# Fitting a minibinder to a helical face and its neighbouring loops

How can a small protein grip a surface that mixes aromatic rings, amides and charges of both signs? Nonpolar atoms benefit from being covered, while polar groups need new partners to replace the water they lose. That is the problem posed by this site on a group-specific protein from the Terrabacteria group.

The target sequence, which may be one domain of the protein: MRFYVASSFKNKEQVKYVSHQLTMKGYVHSYDWTKNDRPTTLEALTEIGIKEKEAVMNSDVVIVLLPGGKGSHIELGIAIAAQKKIFLYSPDNDIDDLASTSTFYQLPEVQKVIGTLDDLLVTVCSKYQMIT

The starting minibinder, 93 residues long: GNIDKFRANIEDFSISAKQEGNQVVLYLNRKGKAPWTAKLFFDEEEGEYKVFLLPKKDPTKILEVTVKGVTELTLESLRKIAEKAVEKIKENE

Predicted structure:
């Protein structure tokens, strides 16, 4: 199983944690955007955007960690359109609060996980248990 | 070494280690404050240990520490990791 993890830059450590734990389980990380330096040119932004778009398209599973940013919400939209398996993580019930939710969070193809990052990891791994 | 025998007192932390499946975890406790855990990950690409520090109070507020020069877990290298962990937690407070 190939995976991509999207979130805001503020959640960089959470993205790294989830990605490392999944890699320890033998899953393949499609693209690690947390290793990027801050871009200083529009050309650098284009190169990053191409890599992020391709990473979502090349993944079996897209994991979105809320609270997200502008880019992670765009990546959620790409994953929905490309019919990827989507796990949408929230640390609290804001994901279902009418004042803060999105119509796209409520789509049936989006699997919501509320709780800890370890709850997310258990949910993902139970769906994609490696057998050998 | 026996990882589960590791104990250390570093500053105001009392620290123990446990092998949990394929991962070593440190438990960092302080009197009167919420505890932390440290989950140790060997980064095969860099050939070194990465440490994720999870505060029990809010495990989504993760800190990351890289401990240079540690390629194997021993009682000695666990102490080095624990010292870096305490340093990072204190810097964050």

All structures and binding effects here are computed rather than measured, and may be mistaken. Every mutation is in the binder. Each candidate is built from and compared with the current lead, the best design so far, and its mutations carry forward only if it ranks better.

## The binder's sheet and the target's helix

What happens with isoleucine in place of both Glu45, a loop residue that forms a salt bridge with target Lys35, and Leu54, a strand residue resting on target Tyr17?

The candidate ranks worse, and its position on the target is uncertain. Isoleucine cannot pair with a charge, and it branches closer to the backbone than leucine, so either mutation could be responsible.

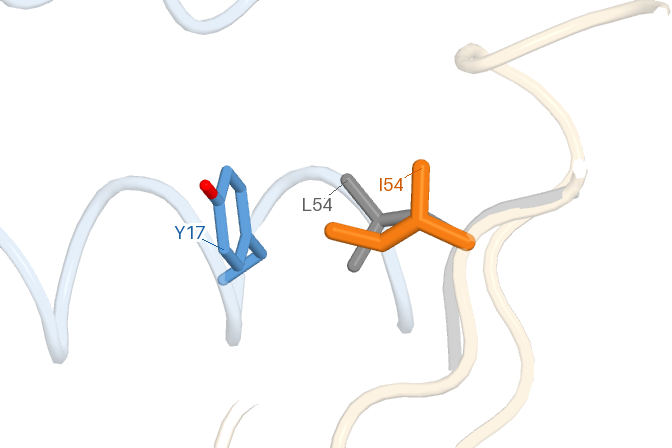
Isoleucine in place of Leu54 beside target Tyr17, with the old side chain gray, the new one orange and the target residue blue. Here and below, any dashes link polar atoms that lie close in one sampled model; the description keeps to bonds found in a majority of the models.

Binder Lys39 extends from a strand to lie against target Tyr17, hydrogen-bond to it and pair with target Asp118. What does glycine in its place do?

The predicted effect is negative. No reliable binding arrangement emerges, plausibly because glycine has no side chain to cover the tyrosine ring and tends to loosen strands.

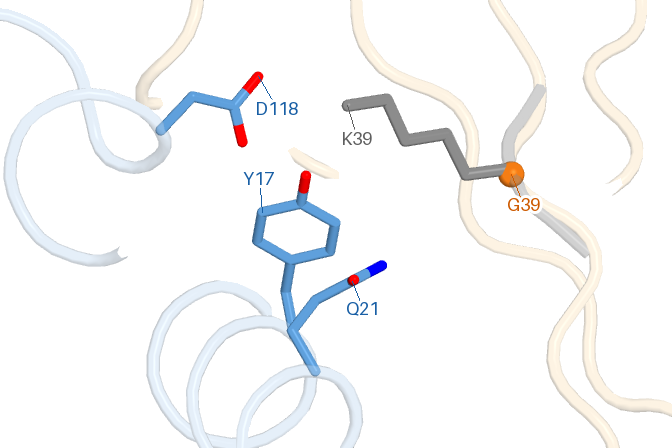
Glycine in place of Lys39, overlaid on the earlier design's pose, with target Tyr17, Gln21 and Asp118.

How does the sheet fare with phenylalanine in place of Gln23 and threonine in place of Phe41? The glutamine hydrogen-bonds to target Gln21 and touches target Met24, while the original phenylalanine covers target His20 and Met24.

Together the mutations are expected to hurt, and the complex cannot be modelled with confidence. A ring at position 23 may not compensate for a lost hydrogen bond and a much smaller residue at 41.

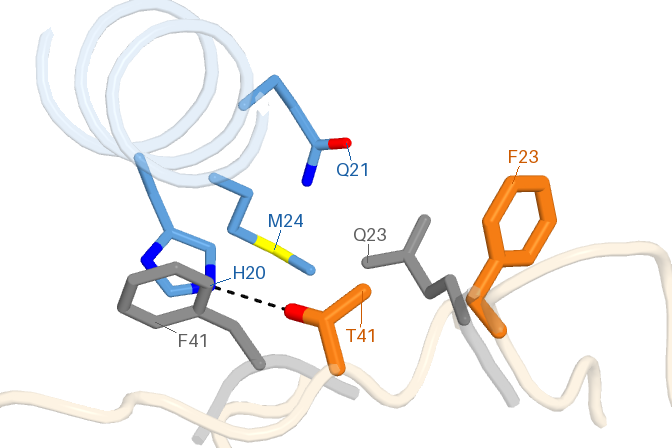
Threonine in place of Phe41 and phenylalanine in place of Gln23, near target His20, Gln21 and Met24.

What about histidine in place of Leu63, a strand residue with no consistent target contact?

This is predicted to be neutral, so leucine stays. The histidine only grazes target Glu13. Binder Glu64 gains a backbone hydrogen bond to that glutamate as binder Ile62 loses touch with it, and binder Pro59 meets target Thr116. Position 63 appears peripheral.

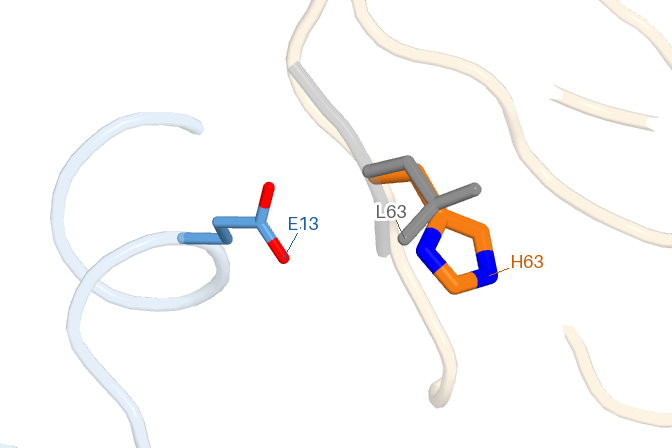
Histidine in place of Leu63, beside target Glu13.

Binder Leu54 offers target Tyr17 a purely hydrocarbon surface. What follows from glutamate in its place?

The mutation is predicted to be deleterious, leaving no trustworthy picture of the contacts. A carboxylate is costly to strip of water and probably makes a poor partner for the ring.

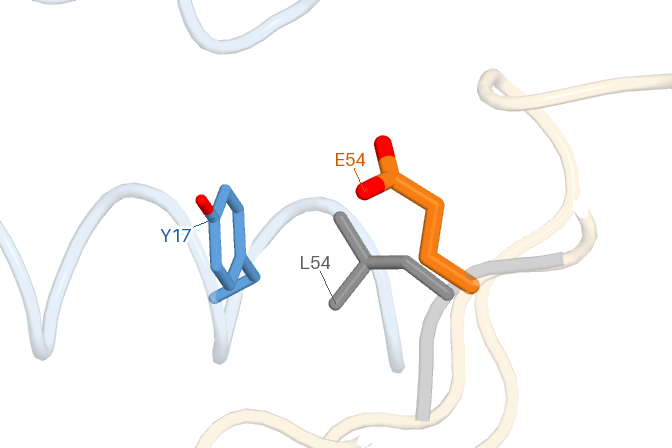
Glutamate in place of Leu54, beside target Tyr17.

## The loop around binder position 60 and the adjoining sheet

In a binder loop, Thr60 makes a backbone hydrogen bond to target Gln14. How does asparagine in its place compare?

It ranks better and joins the current lead. The backbone bond persists, while the asparagine hydrogen-bonds to target Tyr89 and to the backbone of target Leu117, also nestling against that leucine. In this version of the loop, the amide seems to reach partners that threonine cannot.

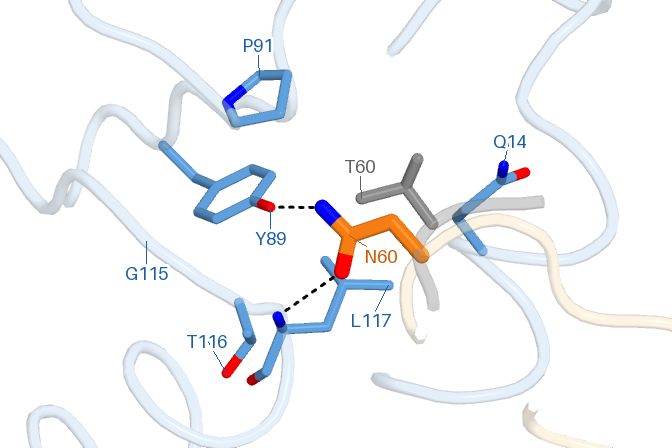
Asparagine in place of Thr60, among target Gln14, Tyr89, Pro91 and Leu117.

With those links to target Gln14, Tyr89 and Leu117 established, what does serine in place of Asn60 do?

This candidate ranks far worse. Serine keeps only the backbone bond to target Gln14. Elsewhere, binder Ile62 picks up target Leu117, and binder Asn22 loses a hydrogen bond to the backbone of target Met24. Like threonine, serine may bring a hydroxyl to the interface without finding it a partner.

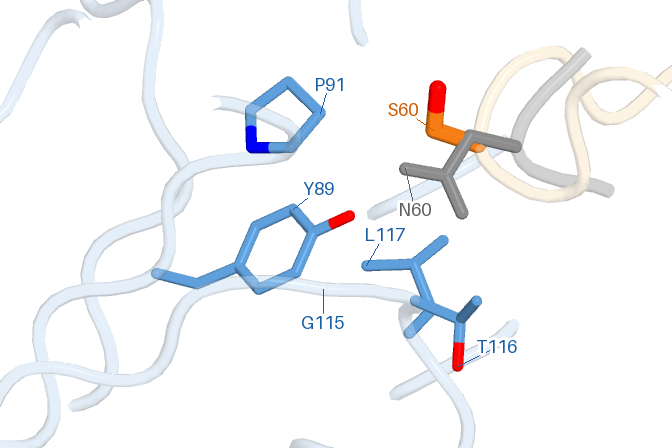
Serine in place of Asn60, near target Tyr89, Pro91 and Leu117.

Binder Gln23 contacts target Gln21 and Met24, and binder Lys39 contacts target Tyr17 and Asp118. What comes of isoleucine in place of Gln23 with alanine in place of Lys39?

The predicted effect is strongly negative, and the binder finds no convincing placement. Neither new side chain can hydrogen-bond, and alanine probably leaves the tyrosine exposed, but their separate costs are unknown.

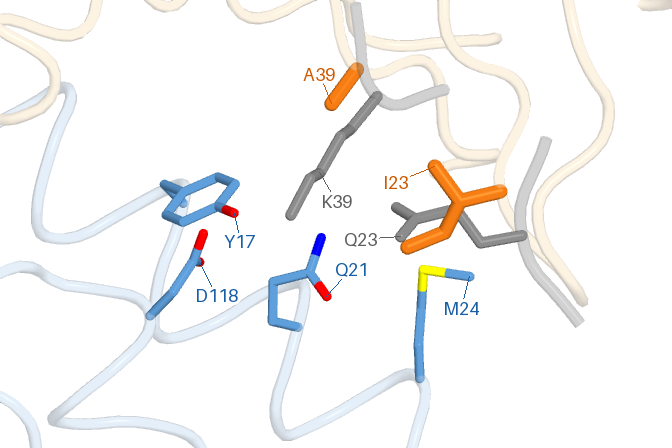
Alanine in place of Lys39 and isoleucine in place of Gln23, with target Tyr17, Gln21, Met24 and Asp118.

How about methionine in place of both Phe41 and Phe52, plus lysine in place of Glu64? Between them, the rings cover target Lys16, Tyr17, His20, Gln21 and Met24, and the glutamate pairs with target Lys16.

The combination is predicted to be very harmful. Its contacts are unresolved. Flexible methionines may cover the helix less well than flat rings, and the new lysine may repel the target's, though no mutation is tested alone.

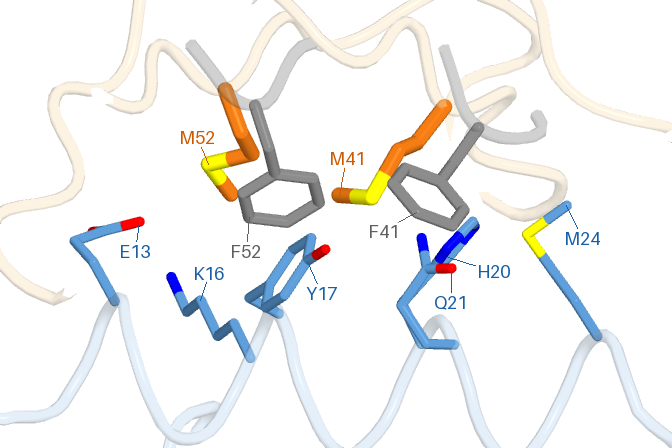
Methionine in place of Phe41 and Phe52, facing target Lys16, Tyr17, His20 and Met24.

What if serine in place of Asn60 comes with aspartate in place of Glu11, in a loop, and glutamate in place of Leu75, in a helix? Only the asparagine steadily touches the target, at Gln14, Tyr89 and Leu117.

The candidate ranks worse, though less severely than with serine alone. The earlier serine's contact changes recur, and binder Asp43 now touches target His20 and pairs with target Lys35. That might soften the loss indirectly, since neither accompanying mutation engages the target.

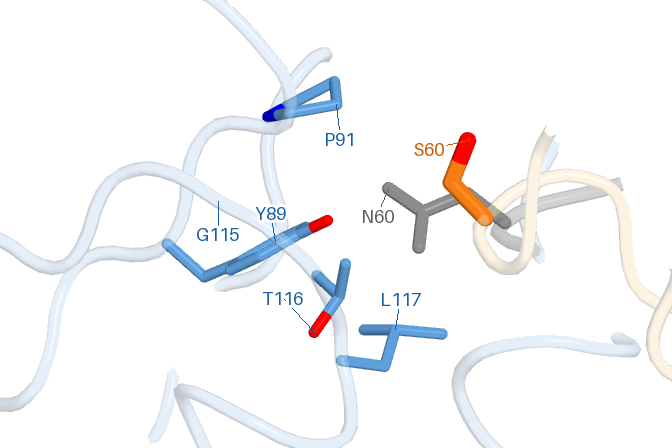
Serine in place of Asn60, with target Tyr89, Gly115, Thr116 and Leu117.

What is the effect of lysine in place of both Glu45, the partner of target Lys35, and Leu54, the neighbour of target Tyr17?

These mutations are expected to hurt badly, and no dependable model of the complex results. Like charges meeting at position 45, a charge entering the nonpolar contact at 54, or both could explain it.

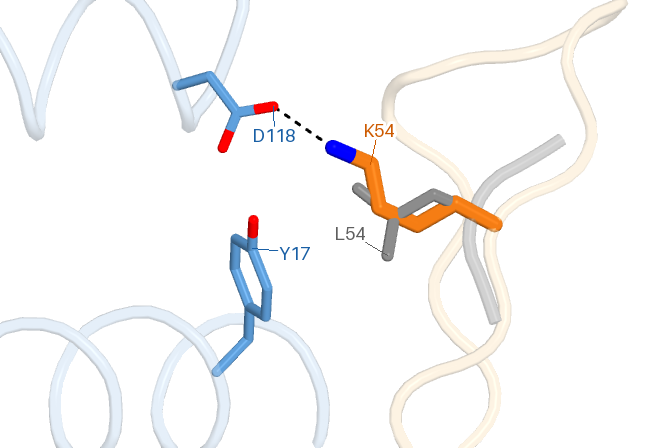
Lysine in place of Leu54, near target Tyr17 and Asp118.

## Around target Tyr17 and Lys16

How does the binder respond to histidine in place of Lys39 and valine in place of Ile62? Both old residues lean on target Tyr17, and the lysine also hydrogen-bonds to it and pairs with target Asp118.

The pair is predicted to be beneficial and is carried forward. Histidine stays against the tyrosine without either polar link, while valine touches target Glu13, Gln14 and Tyr17. Binder Pro59 meets target Thr116, and binder Asn60 trades its hydrogen bonds to target Tyr89 and Leu117 for contact with target Pro91. Improved packing may outweigh the lost bonds, but neither mutation can be credited alone.

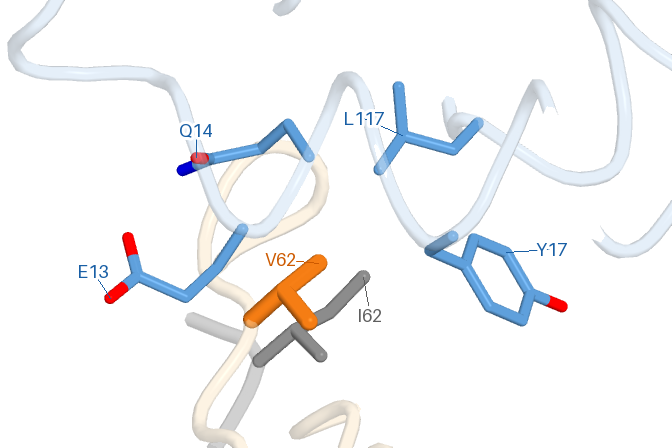
Valine in place of Ile62, among target Glu13, Gln14, Tyr17 and Leu117.

Binder Val62 now sits in its loop against target Glu13, Gln14 and Tyr17. What happens with lysine in its place?

The candidate ranks far worse and cannot be placed reliably. Despite the nearby glutamate, this spot seems to suit a compact nonpolar group better than a long, charged one.

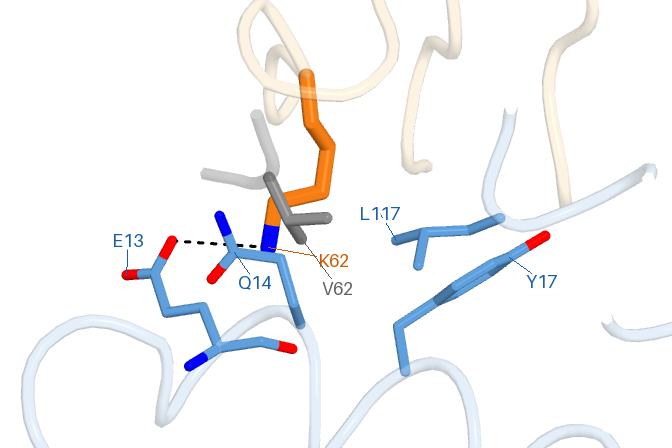
Lysine in place of Val62, among target Glu13, Gln14, Tyr17 and Leu117.

Binder Phe52 spans target Lys16, Tyr17 and His20, and binder Glu64 forms a salt bridge with that lysine. What of methionine in place of Phe52 and arginine in place of Glu64?

A strongly negative effect is predicted, with the binding geometry left in doubt. Keeping binder Phe41 is thus not enough when the other ring is lost and the charge reversed, though which change matters more remains open.

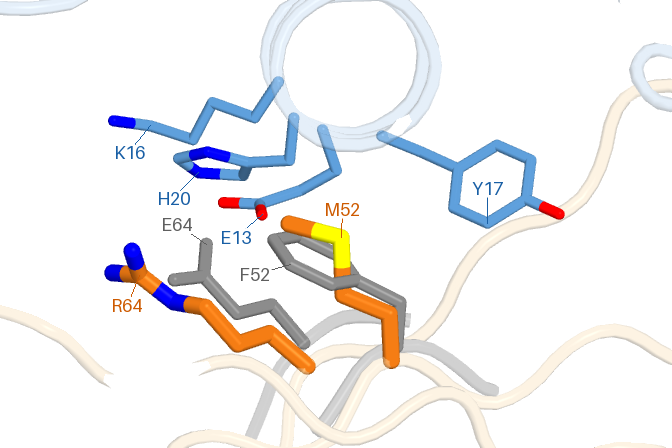
Methionine in place of Phe52 and arginine in place of Glu64, facing target Glu13, Lys16, Tyr17 and His20.

## The target's loops at Pro91 and Thr116

What does lysine in place of Pro59, a loop residue touching target Thr116, do?

It is predicted to be helpful, making this candidate the current lead. Lysine lies along target Gly115 and Thr116 and makes a backbone hydrogen bond to target Tyr89. Replacing proline's rigid ring with a longer side chain may let the loop cover more surface.

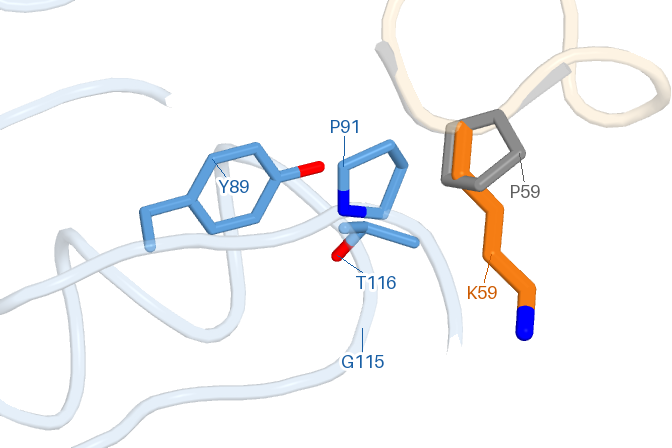
Lysine in place of Pro59, beside target Tyr89, Pro91, Gly115 and Thr116.

Binder Lys59 contacts target Tyr89, Gly115 and Thr116, while binder Glu64 still pairs with target Lys16. How do phenylalanine in place of Lys59 and tryptophan in place of Glu64 fare?

They are predicted to be highly deleterious. Phenylalanine keeps the lysine's contacts, adding target Pro91 and a hydrogen bond between its backbone and that of target Leu117. Binder Asn60 also settles against target Tyr89. Tryptophan, however, touches target Glu13 and forfeits the salt bridge. That loss is a plausible cause, although it is not isolated.

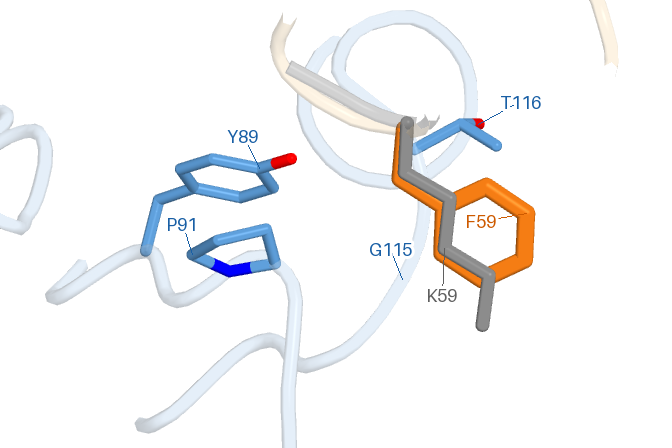
Phenylalanine in place of Lys59, beside target Tyr89, Pro91, Gly115 and Thr116.

Starting from the same contacts with target Tyr89, Gly115 and Thr116, what about leucine alone in place of Lys59?

Leucine ranks worse. It retains only target Thr116, suggesting that a shorter, branched side chain follows this surface less well.

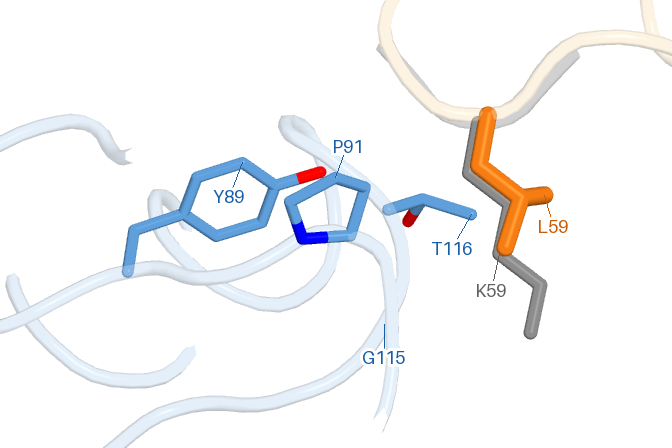
Leucine in place of Lys59, beside target Tyr89, Pro91, Gly115 and Thr116.

What results from arginine in place of Lys18, serine in place of Lys57 and glycine in place of Asn60? The lysines, in a strand and a loop respectively, make no lasting target contact. The asparagine touches target Pro91 and has a backbone bond to target Gln14.

The predicted effect is positive, and all three are kept. Glycine preserves the backbone bond, the arginine and serine do not engage the target, and binder Lys59 loses its bond to target Tyr89. These contacts do not explain the gain. Glycine might relax the loop without leaving a hydroxyl unpaired, but the other mutations could contribute.

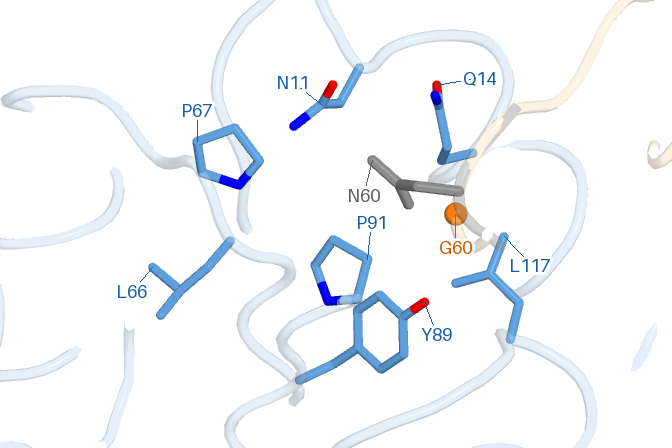
Glycine in place of Asn60, with target Asn11, Gln14, Tyr89, Pro91 and Leu117.

## The whole interface

That last candidate is the best overall and ranks far better than the start, with a confidently predicted interface. It carries Arg18, His39, Ser57, Lys59, Gly60 and Val62.

Its sequence: GNIDKFRANIEDFSISARQEGNQVVLYLNRKGKAPWTAHLFFDEEEGEYKVFLLPKSDKGKVLEVTVKGVTELTLESLRKIAEKAVEKIKENE

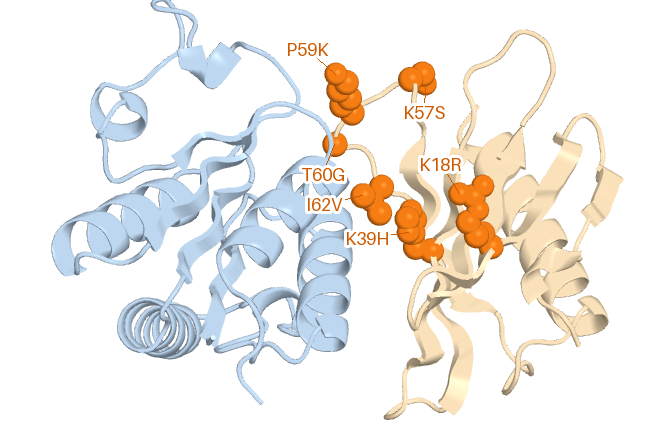
The final complex, with the target pale blue, the binder pale orange and side chains that differ from the start as orange spheres.

The predictions favor a binder that surrounds target Tyr17: leucine at 54, a compact nonpolar residue at 62, and a side chain at 39 large enough to cover the ring, such as histidine, which also hydrogen-bonds to it in the final model. Along the helix, they favor binder Phe41 and Phe52 for broad packing and binder Gln23 opposite target Gln21. Binder Glu45 and Glu64 complement target Lys35 and Lys16. Support for these last five binder positions comes only from combined mutations.

In the binder's loop, the predictions favor lysine over proline or leucine at 59. At 60 they favor asparagine over threonine or serine, with glycine doing well alongside its companion mutations. They argue against charges at 54 or 62, very small residues at 39, and combinations that strip away the aromatic rings or the acidic partners of the target's lysines.